# Substitutions in a minibinder against C-lysozyme inhibitor

The target is the C-lysozyme inhibitor of *Paenalcaligenes hominis*.

Target sequence: MNKKIRLISLLCSAIWLATPIAYSAEKSLPTFENQYLSDITEQSKDLAKSYTNLTQVASKTATWLPTYGVATPGVKVLVNEKEYIAFGGCEPHNCPNSSYVVVLDPSTQQFIKGAVRYETKTDEASHQTQLVWLGDYDEDFVPIIWNQFYPMN

Starting binder: MSLLVRLSRYSGLSAEEIERVIRKFLKQDGEDRARALARSFVLRAAEARGEPVSEEDLDAVAREVVEEVRR

A model of the two together, with the target as the first chain:
């Protein structure tokens, strides 16, 4: 049943008697964690435009980017103690060799950073990685974007 | 050839970019986090070359990468 998605609604039920207006105002704020790019961009024209603007330079080559590829849900990441949401996905039928990350700033609701990853075979046993950075390059975002492609242990 | 230059061949980052992000982790997050990041670069390079690497060797190379950055 959809009630697990409405767990927030159950929590709302638990506390609604105390401060219904304040709870409603908090509940109206968007959440991006655990959401898919296709869902949030369908619900917000500004988010769809922001995604397109960030990714359009890479979409000339990675023509699957406008439809998000095989997407994963957004995850919370920290850069300089500020929370962002990282979304990702990969090229259908070619996920080992082609994937992307985009980073949403939830406070401005803008996609501000990202990268597209390409793996190119150099011989039978080896590959070379190319990263195409999206947005203005900022070394502070490199570790969280790298970690989305290659998780640290 | 430095370890940073070798890592840059397989990471999509320049040697200077790798150095800066590791140095930033050293300064802000400490040596354990910097070694974890370096380890991730080393593991990626080994995977890209199709070369198995033991956990002991991976950790040793990661420590050497951090020491190269510290110099």
């Amino acid at each position: 049943m959809n009630k697990k998605i409405r767990l927030i609604s159950l929590l709302c039920s638990a506390i609604w008697l105390a401060t219904p207006i304040a709870y409603s105002a908090e509940k109206s704020l968007p959440t991006f964690e655990n959401q898919y790019l296709s869902d949030i961009t369908e619900q917000s024209k500004d988010l769809a435009k922001s995604y397109t603007n960030l990714t359009q330079v890479a979409s000339k080559t990675a023509t699957w980017l406008p439809t998000y590829g095989v997407a994963t849900p957004g995850v919370k990441v920290l850069v300089n103690e500020k929370e962002y949401i990282a979304f990702g996905g990969c090229e259908p039928h070619n996920c080992p060799n082609s994937s992307y990350v985009v980073v949403l700033d939830p406070s401005t609701q803008q996609f501000i950073k990202g990268a597209v990853r390409y793996e190119t075979k150099t011989d039978e046993a080896s590959h070379q990685t190319q990263l195409v950075w999206l947005g203005d390059y900022d070394e502070d975002f490199v570790p969280i974007i790298w970690n989305q492609f290659y998780p640290m242990n | 050839m430095s370890l940073l230059v070798r890592l840059s061949r397989y990471s999509g980052l320049s040697a200077e970019e790798i150095e800066r992000v590791i140095r930033k982790f050293l300064k802000q997050d400490g040596e354990d986090r910097a070694r974890a990041l370096a380890r991730s670069f080393v593991l990626r390079a080994a995977e890209a070359r199709g070369e198995p690497v033991s956990e002991e060797d991976l950790d040793a190379v990661a420590r050497e990468v951090v020491e190269e950055v510290r110099r």

All structures here are predicted, and the binding outcomes are computed from them rather than measured.

## Trial 1: F25L+R44D

What happens with leucine at position 25 in the binder's helix 2 and aspartate at position 44 in helix 3?

Result: The variant is predicted to bind much more weakly than its parent, the starting design. In the parent, F25 rests on target P143, while R44 forms a salt bridge with target E119, hydrogen-bonds to target T129 and Y150, and packs against target W146 and Y150. The variant cannot be placed reliably. A negative charge facing target E119 is a plausible cause, though the two substitutions are not separated.

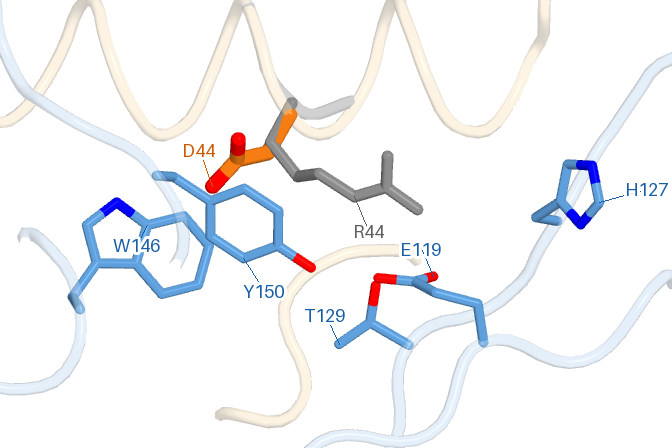
R44D laid onto the parent's pose, with the old side chain gray, the new one orange, and target E119, H127, T129, W146 and Y150 blue. Here and below, any dashes link polar atoms that lie close in one sampled model; the discussion ignores those that don't recur across predictions.

## Trial 2: R44K

How does lysine fare at position 44?

Result: Predicted binding is much tighter, and this design becomes the parent. K44 keeps the salt bridge to target E119, the hydrogen bond to target T129 and the aromatic packing, while exchanging a hydrogen bond to target Y150 for one to target H127. Its compact charged tip may fit this site better than arginine's broad one. The gain comes despite lost hydrogen bonds from binder G12 and S40 to the target's backbone.

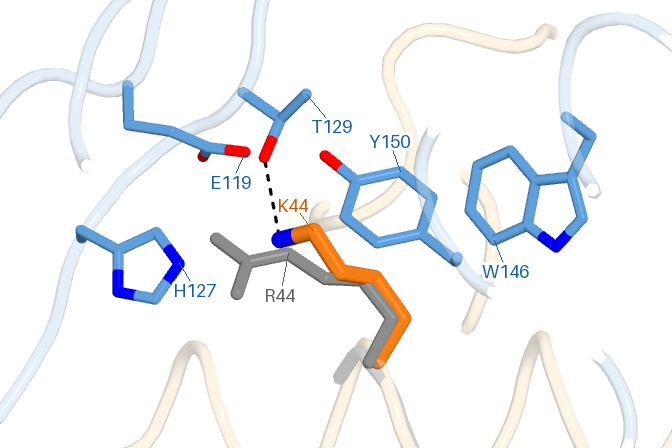
R44K among target E119, H127, T129, W146 and Y150.

## Trial 3: G12V

What does valine do in the loop after the binder's first helix?

Result: This design is predicted to bind far more weakly. G12 only grazes target T129 and L131, and the valine variant has no dependable pose. The loop may need glycine's small size or unusual backbone freedom.

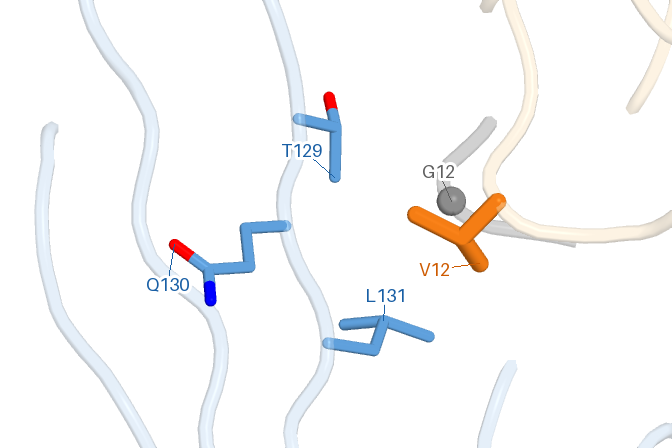
G12V beside target T129, Q130 and L131.

## Trial 4: Q28K+R35L

What follows from lysine at position 28 in helix 2 and leucine at position 35 in helix 3?

Result: The pair is predicted to bind more tightly, and both substitutions enter the parent. Where Q28 brushed target N80, K28 hydrogen-bonds to it, taking over from binder K24. Position 35 has no consistent target contact before or after. Lysine's longer reach may help, but neither substitution can be credited alone.

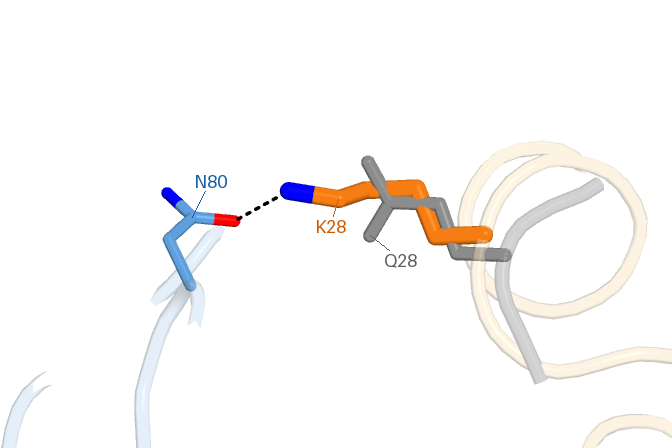
Q28K next to target N80.

## Trial 5: A48L

How does the binder respond to leucine near the end of helix 3?

Result: It is predicted to bind much more weakly. A48 packs against target H127, and their backbones share a hydrogen bond. L48 keeps the packing without that bond, and binder K44 also loses its bond to target H127. The larger side chain probably disturbs a close backbone approach.

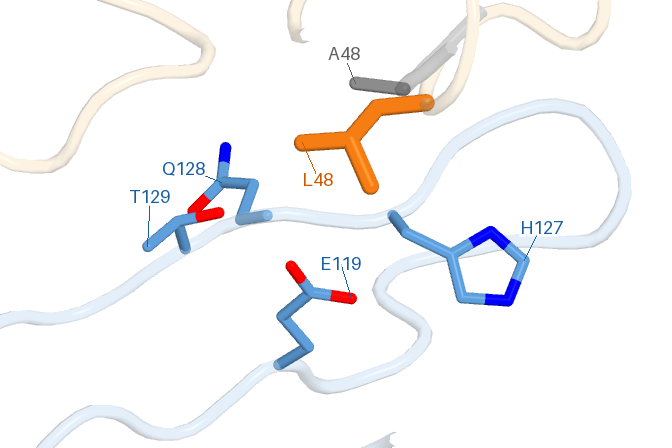
A48L with target E119, H127, Q128 and T129.

## Trial 6: F41M+A48L

What if methionine at position 41, also in helix 3, accompanies A48L?

Result: Much weaker binding is predicted. M41 lies against target W146 as F41 did. L48 lacks the backbone bond to target H127, and binder K44 loses its hydrogen bonds to target H127 and T129, resembling the disruption from A48L alone.

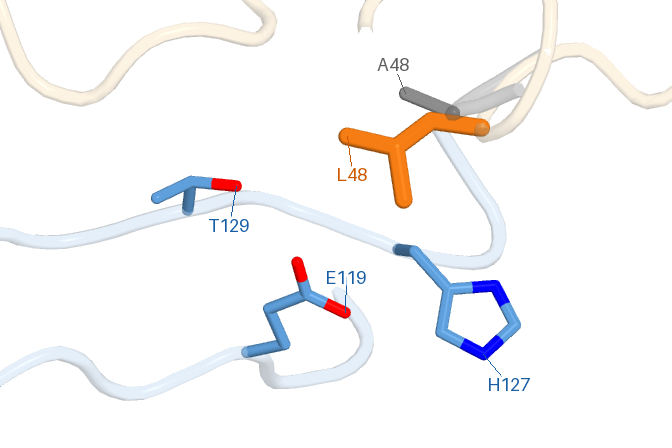
A48L near target E119, H127 and T129.

## Trial 7: R49K

Does exchanging arginine for lysine at the end of helix 3 matter?

Result: Predicted binding is about the same, so the parent stays. Both side chains are positive, and both merely skim target A125 and S126.

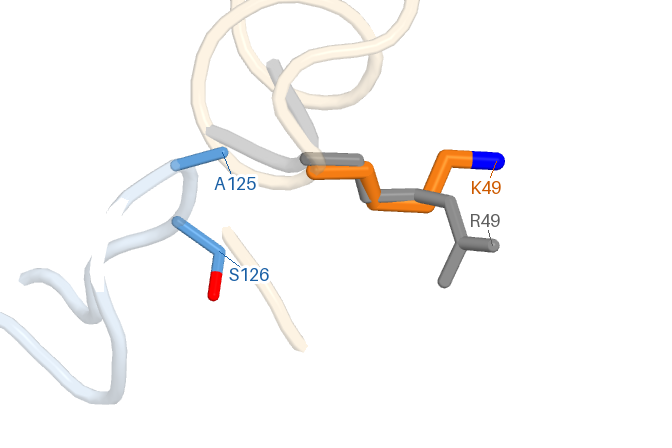
R49K beside target A125 and S126.

## Trial 8: Y10L

What comes of replacing the tyrosine in helix 1 with leucine?

Result: The variant is predicted to bind far more weakly. The backbone hydrogen bond from Y10 to target T129 disappears, and binder L13 leaves target V142. Leucine has the same backbone groups, so the tyrosine ring may help position this segment. New contacts elsewhere, including a salt bridge from binder K28 to target D140, do not compensate.

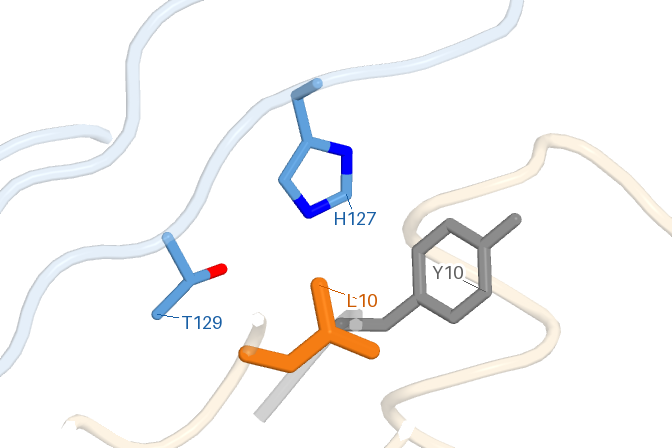
Y10L with target H127 and T129.

## Trial 9: E17Q

What is the effect of turning glutamate 17 in helix 2 into glutamine?

Result: The design is predicted to bind more tightly and becomes the parent. Q17 still packs against target Y137 but gives up the hydrogen bond to it, while binder V21 regains contact with target E139. The contacts alone do not explain the gain. Removing a negative charge may suit a surface that carries target E139 and D140.

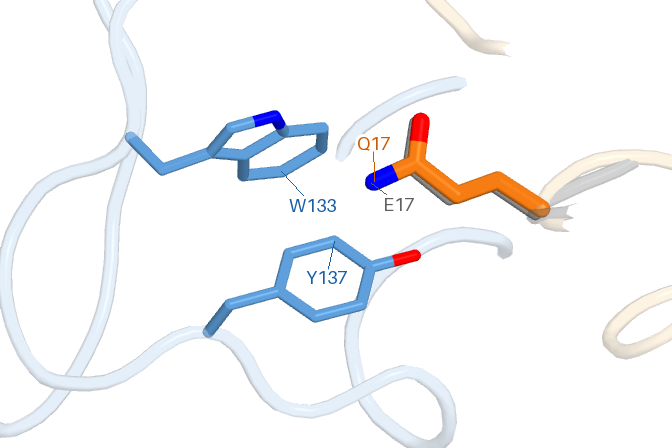
E17Q near target W133 and Y137.

## Trial 10: A48L+D57E

How does A48L fare alongside a longer acidic residue in helix 4?

Result: Binding is predicted to be much weaker. Position 57 makes no stable target contact with either residue. L48 retains only glancing contact with target H127, and hydrogen bonds vanish between binder K44 and target T129 and between the backbones of binder G50 and target A125.

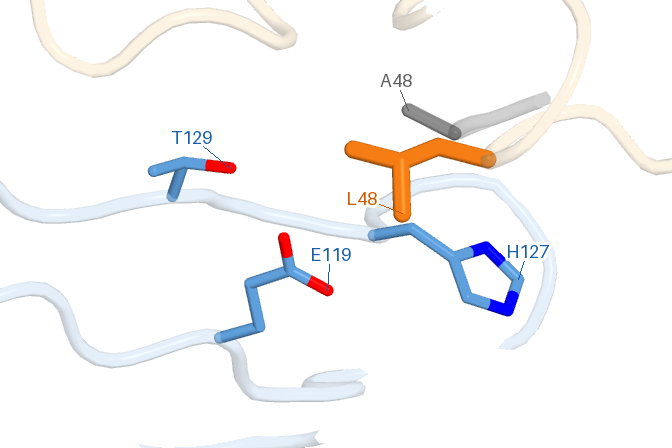
A48L beside target E119, H127 and T129.

## Trial 11: A48L

What does A48L do alone in the parent carrying Q17?

Result: This variant is predicted to bind far more weakly. The L48 backbone hydrogen-bonds to target H127, but the backbone-to-backbone pairing is gone. Binder K44 and G50 lose their bonds to target T129 and A125, so leucine is enough to unsettle its neighbours.

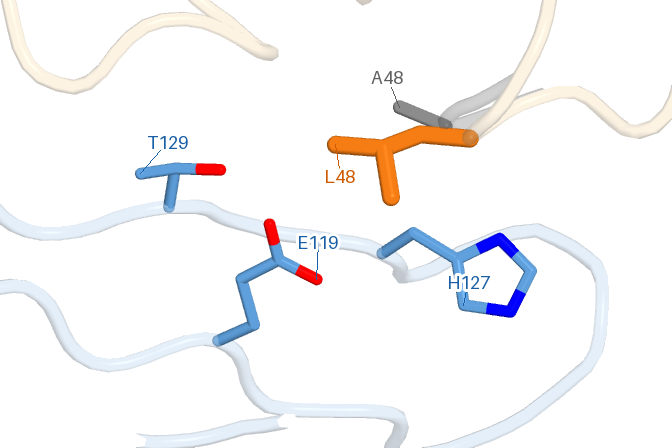
A48L with target E119, H127 and T129.

## Trial 12: F41M+A48L

How do these two helix 3 substitutions behave in the current parent?

Result: The prediction is much weaker binding. Binder M41 and L37 both pack against target W146, but binder positions 44, 48 and 50 lose their hydrogen bonds to target T129, H127 and A125, respectively.

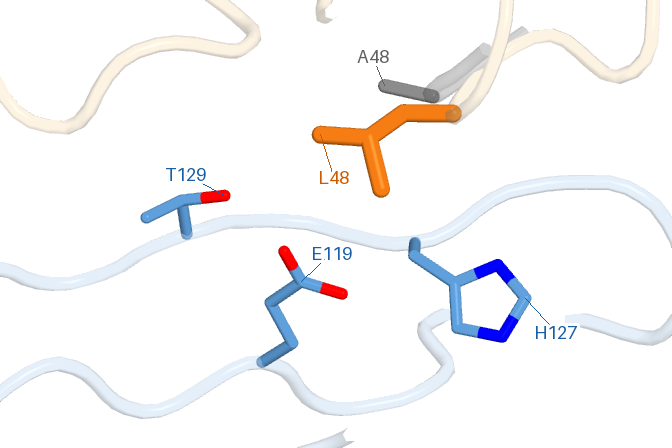
A48L and nearby target E119, H127 and T129.

## Trial 13: R49K

What does lysine at position 49 do now that Q17 is present?

Result: Predicted binding is essentially unchanged, and R49 stays. Contact with target A125 and S126 remains marginal with either residue.

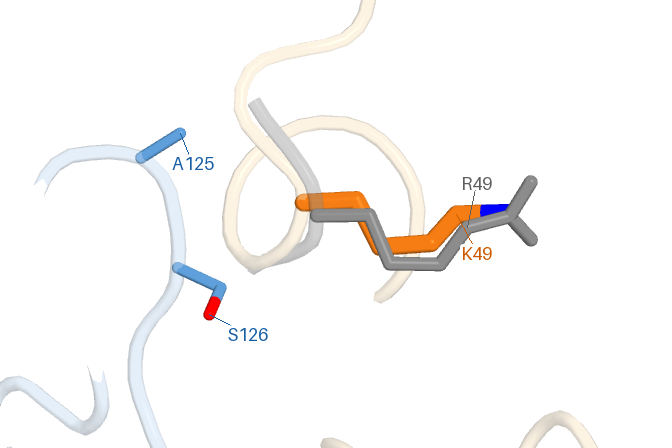
R49K near target A125 and S126.

## Trial 14: R9Q+A48L

What happens when glutamine at position 9 in helix 1 joins A48L?

Result: The combination is predicted to bind much more weakly. Q9 lightly touches target Q128, whereas R9 has no lasting contact. Binder positions 44, 48 and 50 lose the same bonds as in trial 12, pointing to leucine as the likely cause.

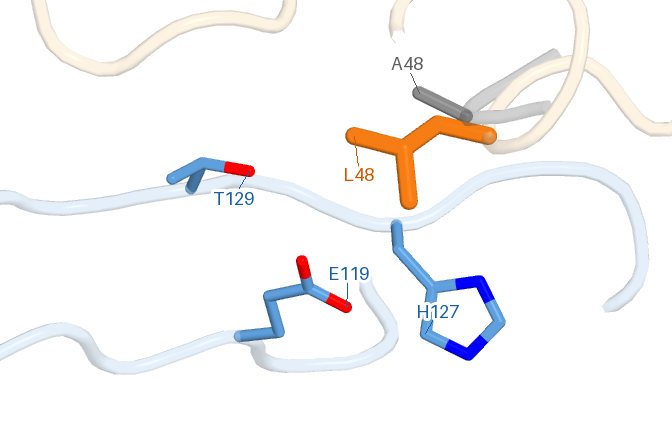
A48L alongside target E119, H127 and T129.

## Trial 15: A48L+R49K

What if these adjacent helix 3 residues change together?

Result: Far weaker binding is predicted. K49 loses even the faint contact that R49 has with target A125 and S126. L48 still leans on target H127, but the backbone pairings at binder positions 48 and 50 are lost, as is the bond from binder K44 to target T129.

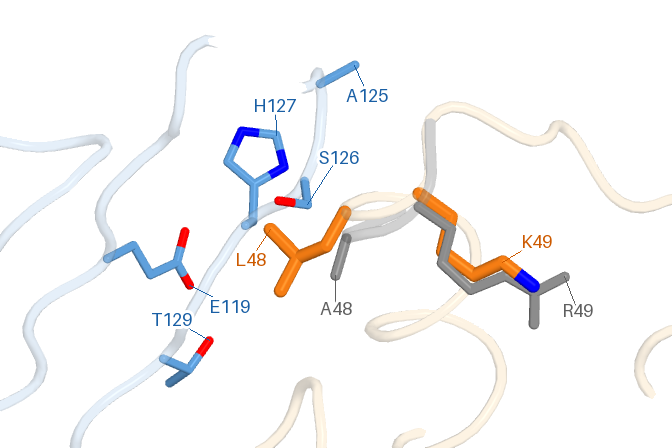
A48L+R49K with target E119, A125, S126, H127 and T129.

## Trial 16: F25V+F41M

What follows from replacing the phenylalanines in helices 2 and 3 with valine and methionine?

Result: The variant is predicted to bind about as tightly as the parent and is not carried forward. V25 keeps the contact with target P143, and M41 the contact with target W146, which binder L37 now also reaches. Nonpolar packing may matter more here than aromatic rings.

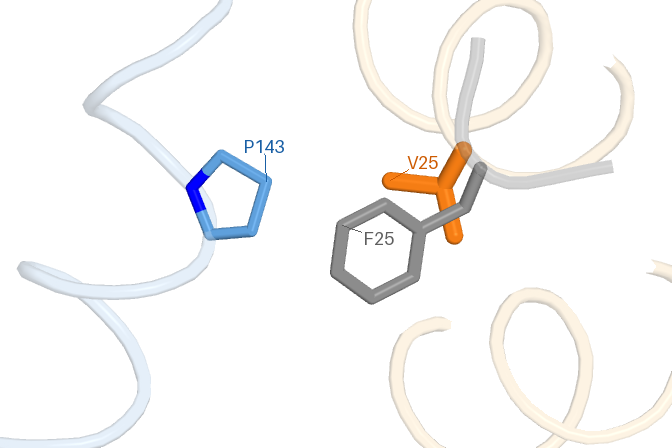
F25V against target P143.

## Trial 17: L37T

How does threonine fare at position 37 in helix 3?

Result: The design is predicted to bind much more weakly. In the parent, L37 packs against target P143, whereas T37 only brushes target M152. A shorter, more polar side chain probably covers this nonpolar patch poorly.

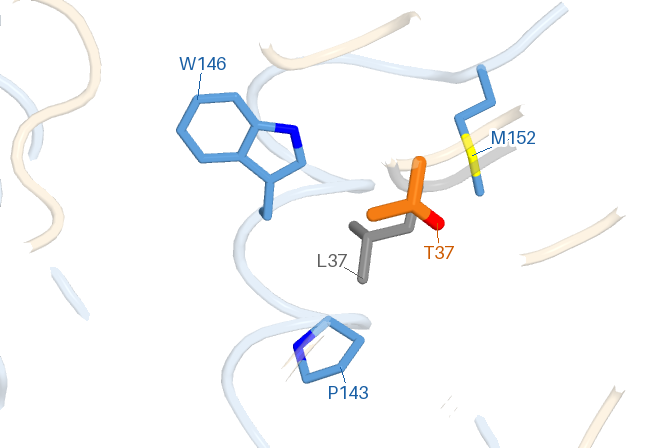
L37T among target P143, W146 and M152.

## The final design: E17Q+Q28K+R35L+R44K

The best design overall comes from trial 9 and is predicted to bind much more tightly than the starting binder.

Final sequence: MSLLVRLSRYSGLSAEQIERVIRKFLKKDGEDRALALARSFVLKAAEARGEPVSEEDLDAVAREVVEEVRR

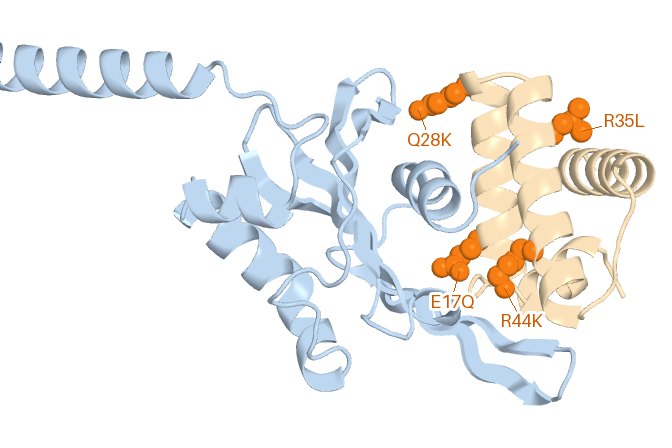
The final complex, with the target pale blue, the binder pale orange, and side chains that differ from the start as orange spheres.

## What does this target want from a binder?

The predictions favor a close fit along target A125, H127 and T129, held by backbone hydrogen bonds from binder G50, A48 and Y10. Beside these, binder position 44 does best with lysine, which pairs with target E119 and lies against target W146 and Y150.

They also favor nonpolar side chains at binder positions 13, 21, 25, 37 and 41, covering target W133, V142, P143 and W146. Valine at 25 and methionine at 41 are tolerated together. Along helix 2, the favored design has neutral Q17, positive R20 and K24 facing target E139 and D140, and K28 reaching target N80, although K28 is tested only together with L35.

The substitutions to avoid, by these predictions, are leucine at binder position 48 or 10, valine in place of G12, threonine in place of L37, and probably a negative charge at position 44.